How does an antibody grip a surface where oily side chains lie among charged ones? This site on a protein adenylyltransferase mixes a tryptophan and several aliphatic residues with carboxylates and an arginine. Covering the nonpolar groups releases water, but burying a charge without a partner costs energy.

The target sequence is: MKSADEIRKILRECLPEIQKKYGVTSIGIFGSYARGEAAPASDIDIIVEFDKPIGWELVDLADYLESRLHHNVDLVIRRSLHPLIRDTILAEVQYA

The starting antibody Fv is: VH: EVQLVQSGAEVKKPGESLKISCKGSGYTFTVRLIGWVRQMPGKGLEWMGYITPGSGNARYSEKFKVQVTISADKSISTAYLQWSSLKASDTAMYYCARLGDANRYSSHLDVWGQGTLVTVSS VL: DIVMTQTPLSLSVTPGQPASISCRSSQSLVLYKDLNLLHWYLQKPGQSPQLLIYEASNRFSGVPDRFSGSGSGTDFTLKISRVEAEDVGVYYCMQAVKYPPTFGQGTKVEIK

This is the structural model for those sequences.
Amino acid sequence: MKSADEIRKILRECLPEIQKKYGVTSIGIFGSYARGEAAPASDIDIIVEFDKPIGWELVDLADYLESRLHHNVDLVIRRSLHPLIRDTILAEVQYA
Amino acid sequence: EVQLVQSGAEVKKPGESLKISCKGSGYTFTVRLIGWVRQMPGKGLEWMGYITPGSGNARYSEKFKVQVTISADKSISTAYLQWSSLKASDTAMYYCARLGDANRYSSHLDVWGQGTLVTVSS
Amino acid sequence: DIVMTQTPLSLSVTPGQPASISCRSSQSLVLYKDLNLLHWYLQKPGQSPQLLIYEASNRFSGVPDRFSGSGSGTDFTLKISRVEAEDVGVYYCMQAVKYPPTFGQGTKVEIK
């Protein structure tokens, strides 16, 4: 099971490619992996922002990150967060 | 009022070229994606592809990627669907549609053009 | 591609009675935990399609509250609590979780 620091290192290595290809402006982890509470079956919760409107490239990005992390990911767009939970999630985010 | 207004009906012969248009108004054209949907006579809806109007980048479904060209001219808030050589099987209604709310990714089609009927016959 | 199957393909309803349309997908339509990228459209006779329900259960602006959507994963339902004459047309579900998005075959709703 990868630590939060290991996951963030891999995301930092991906960042130049995903910035160029998808317009990603920030990427981070939250949830059980960010809190150090992940079980082996836990998905890695990843939050992203984009510099442009995005279509199905979100699914392509999720597949790419799963291949690089060798683990299932749940990919979330920051601006799509419900206002009532946004502050709670952002308080625990560890950006790459 | 947000609108997508399409060019008028077309009657063409096989082998002719055609470019139909979809003009957006009532919103900033480049903040939303524009998709194209085909409806053959008496049939359901088929996704053709979409365009990111700001960059001009288009993404096609596999079925249509060699059959049509999707483009846009952001200076006049217009997207285009184009054939270099029409076939009788291209006879259909063609809709443009806007992908939904920038605040929430869901890829629903919230505004539709009125449709452009293309008839291709000898 | 994800296959979308609607049942029934045709529905004849007495005015004021409920109607229910089923949409099933060949794969899960969940993008995030509870987010189902399943949308419903109505194409009234001679008109372009119009959005009714997005993300399985959210009514689009201006859509009457007699329309409701439910379901998750692979099984979804559109309900009309009391069918009116203006509800006649063809109803389509659409998945948007994987490219290309795909539509169901359509359900034609008529008044009898």

All structures and shifts in binding here are computed, not measured. Binder residues carry H: for the heavy chain or L: for the light chain, target residues have no prefix, and numbering is sequential along each chain. Each variant is made from the running best, initially the starting Fv, and compared with it.

Does changing H:alanine 102 to leucine and L:lysine 98 to serine tend to improve or spoil binding?

Result: It is predicted to spoil it badly. H:Ala102 only grazes Arg79, as L:Lys98 does Trp56. These light contacts do not explain the loss, and the variant cannot be placed reliably on the target.

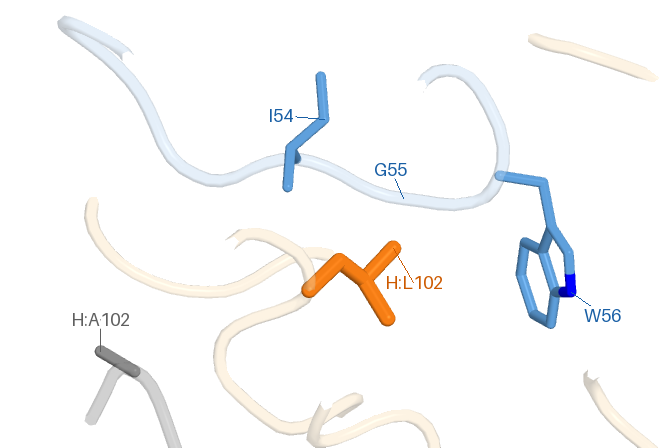
H:alanine 102 to leucine is overlaid on the earlier pose near Ile54, Gly55 and Trp56, with the old side chain gray, the new orange and target residues blue. Dashes in these pictures mark polar contacts in a single prediction; only those that persist from model to model count as bonds in the text.

Is H:arginine 59 to asparagine good or bad news for binding?

Result: Bad news, by prediction. H:Arg59, in CDR-H2, forms a salt bridge with Asp60. The variant's pose is uncertain, but a shorter, neutral amide presumably cannot replace that charge pairing.

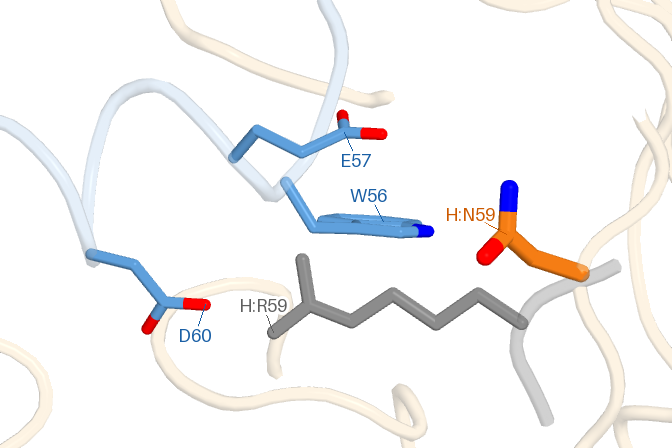
H:arginine 59 to asparagine is shown with Trp56, Glu57 and Asp60.

What is the impact of H:arginine 104 to glutamine with L:tyrosine 99 to isoleucine?

Result: Predicted binding strength decreases sharply. H:Arg104 just brushes Ser80, whereas L:Tyr99, in CDR-L3, rests against Trp56. Losing that aromatic contact is a plausible cause, but neither change is tested alone and no dependable pose emerges.

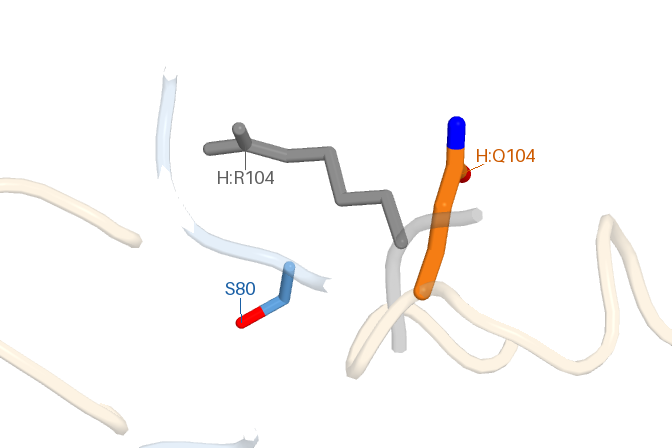
H:arginine 104 to glutamine is overlaid on the earlier pose beside Ser80.

How would you rate H:threonine 28 to aspartate with H:tyrosine 105 to leucine?

Result: Harmful to modelled binding. H:Thr28 has no lasting target contact, while H:Tyr105, in CDR-H3, lies against Ile54, Leu58 and Ile77. Leucine may cover this nonpolar patch less fully, although the new geometry is unresolved and the aspartate could contribute.

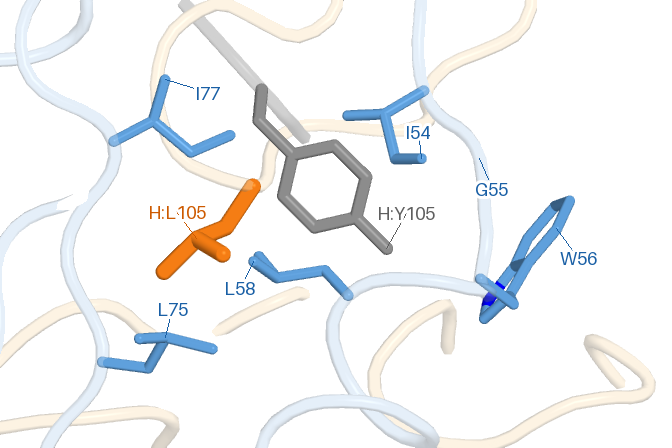
H:tyrosine 105 to leucine is overlaid on the earlier pose near Ile54, Leu58 and Ile77.

Do H:arginine 104 to glycine and L:tyrosine 32 to asparagine improve or spoil binding?

Result: They are predicted to improve it, and both enter the running best. In CDR-L1, L:Asn32 keeps the tyrosine's hydrogen bond to the Leu75 backbone but gives up its packing against Leu75 and Val76. H:Gly104 lightly touches Ile54 and Ile77 as well as Ser80. Glycine may let CDR-H3 settle closer, but the credit cannot be divided.

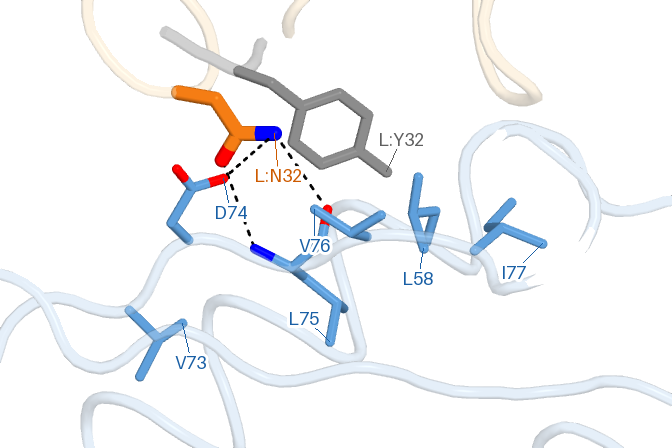
L:tyrosine 32 to asparagine is shown with Asp74, Leu75 and Val76.

Is H:aspartate 101 to tyrosine with L:lysine 33 to tyrosine good or bad news?

Result: Very bad news for predicted binding. H:Asp101 sits at the edge of contact with Arg79, and L:Lys33 with Asp74. The variant has no trustworthy pose, but each change removes a charge opposite to its target neighbour's, which may explain the loss.

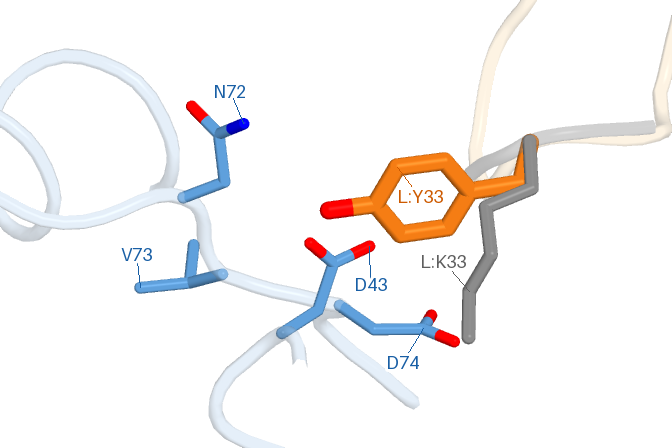
L:lysine 33 to tyrosine is overlaid on the earlier pose near Asp43 and Asp74.

How do H:arginine 32 to valine and H:arginine 59 to tyrosine affect binding strength?

Result: Computed binding strength falls steeply. H:Val32 loses the arginine's faint contact with Pro53. H:Tyr59 trades the Asp60 salt bridge for packing against Glu57, and H:Tyr50 stops packing there. This second setback on replacing H:Arg59 suggests that its charge matters, though the valine may share the blame.

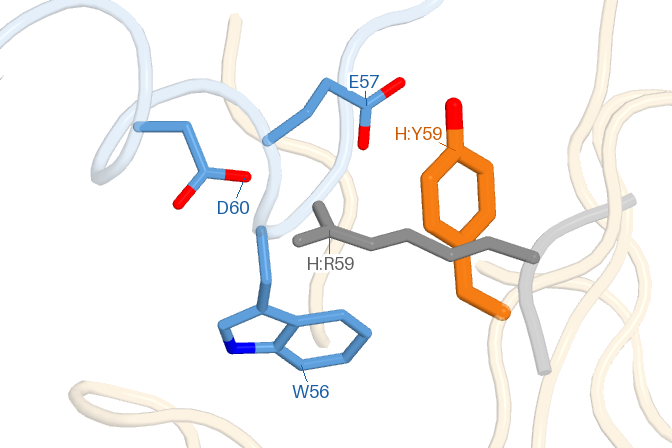
H:arginine 59 to tyrosine is shown with Trp56, Glu57 and Asp60.

How does L:alanine 96 to valine rate as a change?

Result: Very harmful, by prediction. L:Ala96, in CDR-L3, nestles against Trp56 and hydrogen-bonds to it through its own backbone. No reliable pose is available for valine, but its two extra methyl groups probably crowd the tryptophan.

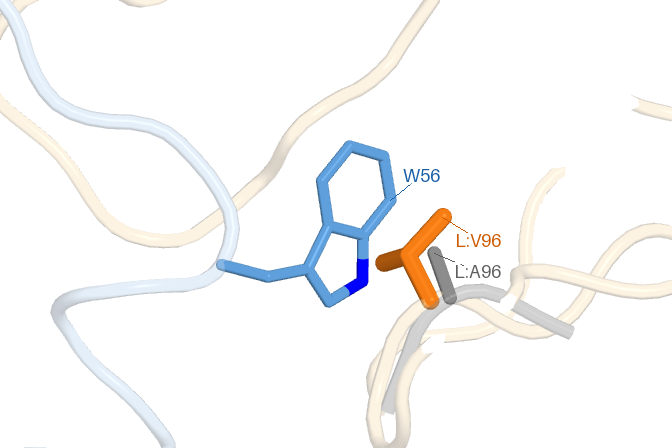
L:alanine 96 to valine is shown beside Trp56.

Does L:asparagine 32 to phenylalanine tend to improve or spoil binding?

Result: It improves predicted binding and joins the running best. The hydrogen bond to the Leu75 backbone disappears, and the ring instead meets Leu58, Ala62, Asp74 and Leu75. Covering this largely nonpolar patch seems worth more than one hydrogen bond, for which water competes.

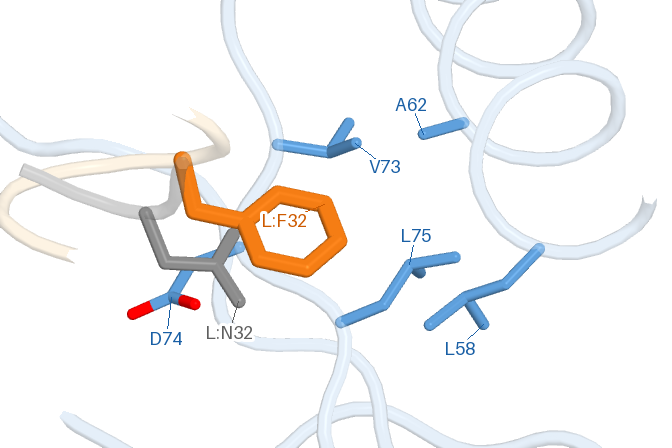
L:asparagine 32 to phenylalanine is shown with Leu58, Ala62, Asp74 and Leu75.

Are H:tyrosine 105 to tryptophan and L:phenylalanine 32 to asparagine good or bad news?

Result: Very bad news for modelled binding. H:Trp105 keeps the Leu58 contact and reaches Leu75, hydrogen-bonding to its backbone, while H:Ser107 gains contact with Trp56. However, L:Asn32 exchanges the ring's broad packing for its own bond to that backbone, and H:Ser106 loses a backbone-to-backbone hydrogen bond with Ile54. Undoing the favorable phenylalanine probably explains part of the loss, so tryptophan's own effect remains unknown.

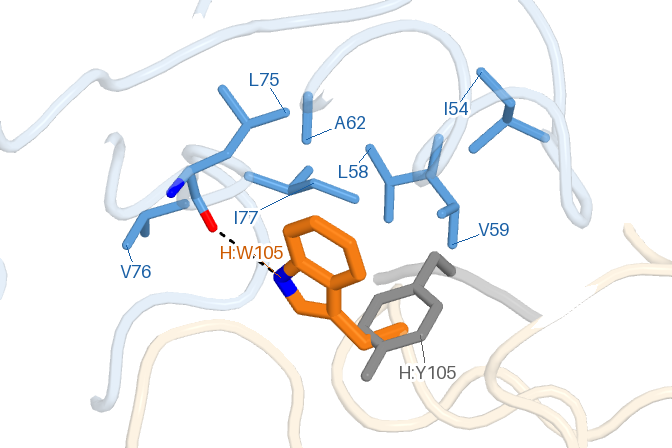
H:tyrosine 105 to tryptophan is shown with Ile54, Leu58 and Leu75.

What is the impact of H:leucine 99 to tyrosine with H:aspartate 101 to glutamate?

Result: Expected binding strength decreases greatly. Either acid forms a salt bridge with Arg79, but H:Tyr99 hardly meets Trp56, where the leucine fits snugly. Trp56 also loses its packing with H:Trp47 and its hydrogen bond to L:Ala96. This suggests that the bulkier tyrosine disturbs the pocket, although it is not tested alone.

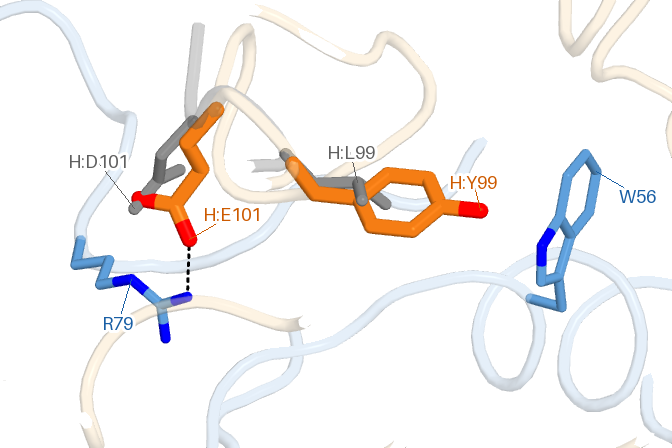
H:leucine 99 to tyrosine and H:aspartate 101 to glutamate are shown with Trp56 and Arg79.

How would you rate H:histidine 108 to tyrosine with L:lysine 98 to arginine?

Result: Beneficial to predicted binding, and both pass into the running best. Where L:Lys98 only skims Trp56, L:Arg98 lies along Val59 and forms a salt bridge with Asp63, plausibly thanks to its longer reach. Neither H:His108 nor H:Tyr108 contacts the target steadily, but an indirect contribution is possible.

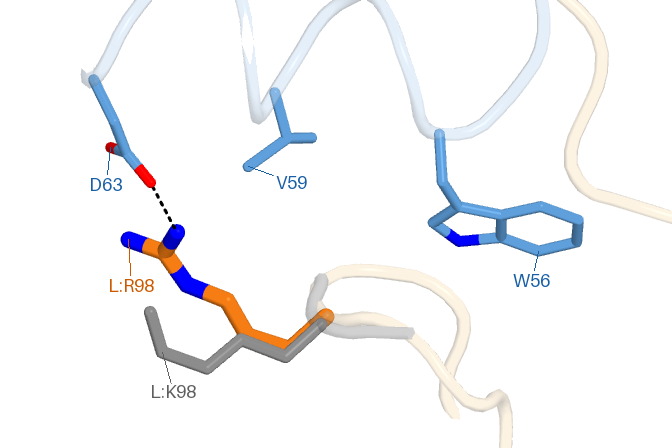
L:lysine 98 to arginine is shown with Trp56, Val59 and Asp63.

Does L:leucine 31 to aspartate improve or spoil binding?

Result: It is expected to spoil it severely. L:Leu31 makes only glancing contact with Val59, and aspartate makes no steady contact, which hardly explains so large a loss. The new charge may be repelled by the acidic site, or CDR-L1 may need leucine to hold its shape.

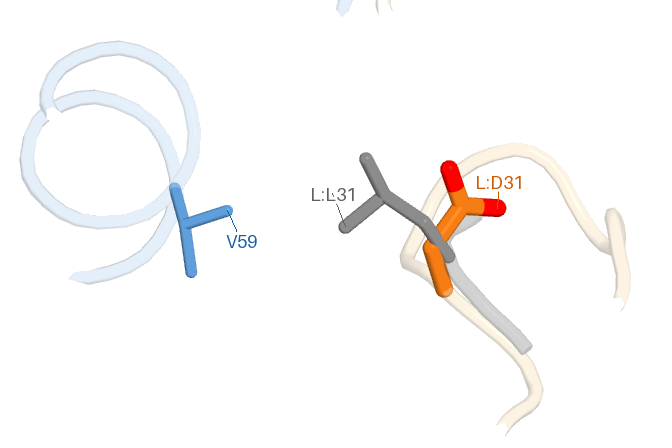
L:leucine 31 to aspartate is shown near Val59.

Is L:phenylalanine 32 to tyrosine with L:alanine 96 to serine good or bad news?

Result: Bad news for computed binding. L:Ser96 preserves both of alanine's interactions with Trp56, but L:Tyr32 loses Leu58 and Ala62 and only grazes Asp74 and Leu75. The ring's added hydroxyl may suit that patch poorly, though a cost from serine cannot be excluded.

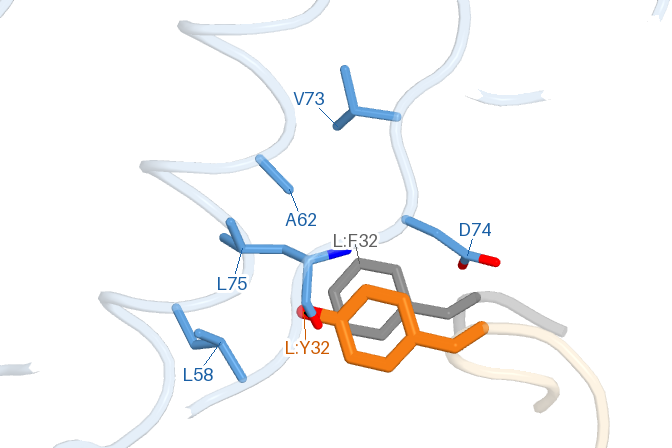
L:phenylalanine 32 to tyrosine is shown with Leu58, Ala62, Asp74 and Leu75.

How do H:glycine 104 to aspartate and L:lysine 33 to histidine affect binding strength?

Result: Predicted binding strength decreases. H:Asp104 loses glycine's backbone hydrogen bond to Arg79 and merely brushes Ser80. L:His33 contacts Asp74 and Val76 and hydrogen-bonds to the Leu75 backbone, but lacks lysine's salt bridge with Asp74. H:Tyr105 and H:Ser106 also lose their hold on Ile54, and H:Tyr50 its packing against Glu57. Either change could be responsible.

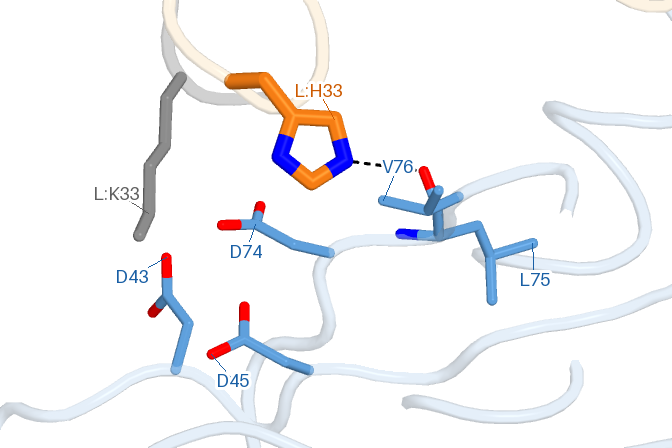
L:lysine 33 to histidine is shown with Asp74, Leu75 and Val76.

The best design overall is predicted to bind far better than the start, with a confidently modelled interface. It carries H:arginine 104 to glycine, H:histidine 108 to tyrosine, L:tyrosine 32 to phenylalanine and L:lysine 98 to arginine.

Its sequence is: VH: EVQLVQSGAEVKKPGESLKISCKGSGYTFTVRLIGWVRQMPGKGLEWMGYITPGSGNARYSEKFKVQVTISADKSISTAYLQWSSLKASDTAMYYCARLGDANGYSSYLDVWGQGTLVTVSS VL: DIVMTQTPLSLSVTPGQPASISCRSSQSLVLFKDLNLLHWYLQKPGQSPQLLIYEASNRFSGVPDRFSGSGSGTDFTLKISRVEAEDVGVYYCMQAVRYPPTFGQGTKVEIK

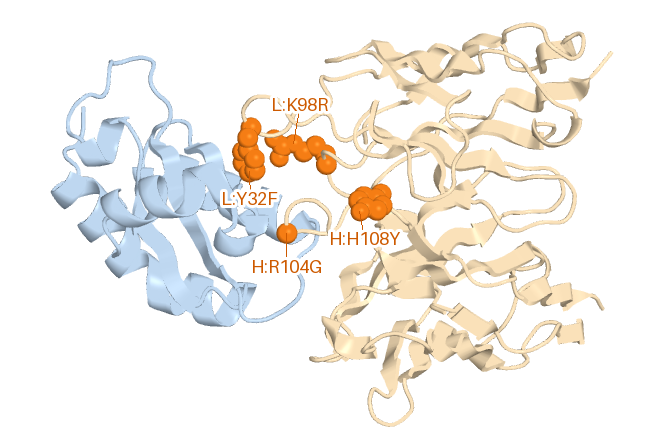
The final complex shows the target in pale blue and the binder in pale orange, with side chains that differ from the start as orange spheres.

The predictions favor a close-fitting pocket for Trp56, built from H:Trp47, H:Tyr50, H:Leu99, L:Ala96, L:Tyr99 and L:Pro101. Beside it, they favor aromatic rings on nonpolar surface: L:Phe32 against Leu58, Ala62 and Leu75, and H:Tyr105 against Ile54, Leu58 and Ile77. The surrounding charges are best met by their opposites, pairing H:Arg59 with Asp60, L:Arg98 with Asp63, L:Lys33 with Asp74 and H:Asp101 with Arg79. Backbone hydrogen bonds join H:Gly104 to Arg79 and H:Ser106 to Ile54.

The clearest things to avoid, each predicted from a single change, are a branched side chain in place of L:Ala96, an acid in place of L:Leu31 and a neutral replacement for H:Arg59. Paired changes also argue, less directly, against enlarging H:Leu99, replacing the interface tyrosines with aliphatic residues, or trading salt bridges and ring packing for extra hydrogen bonds.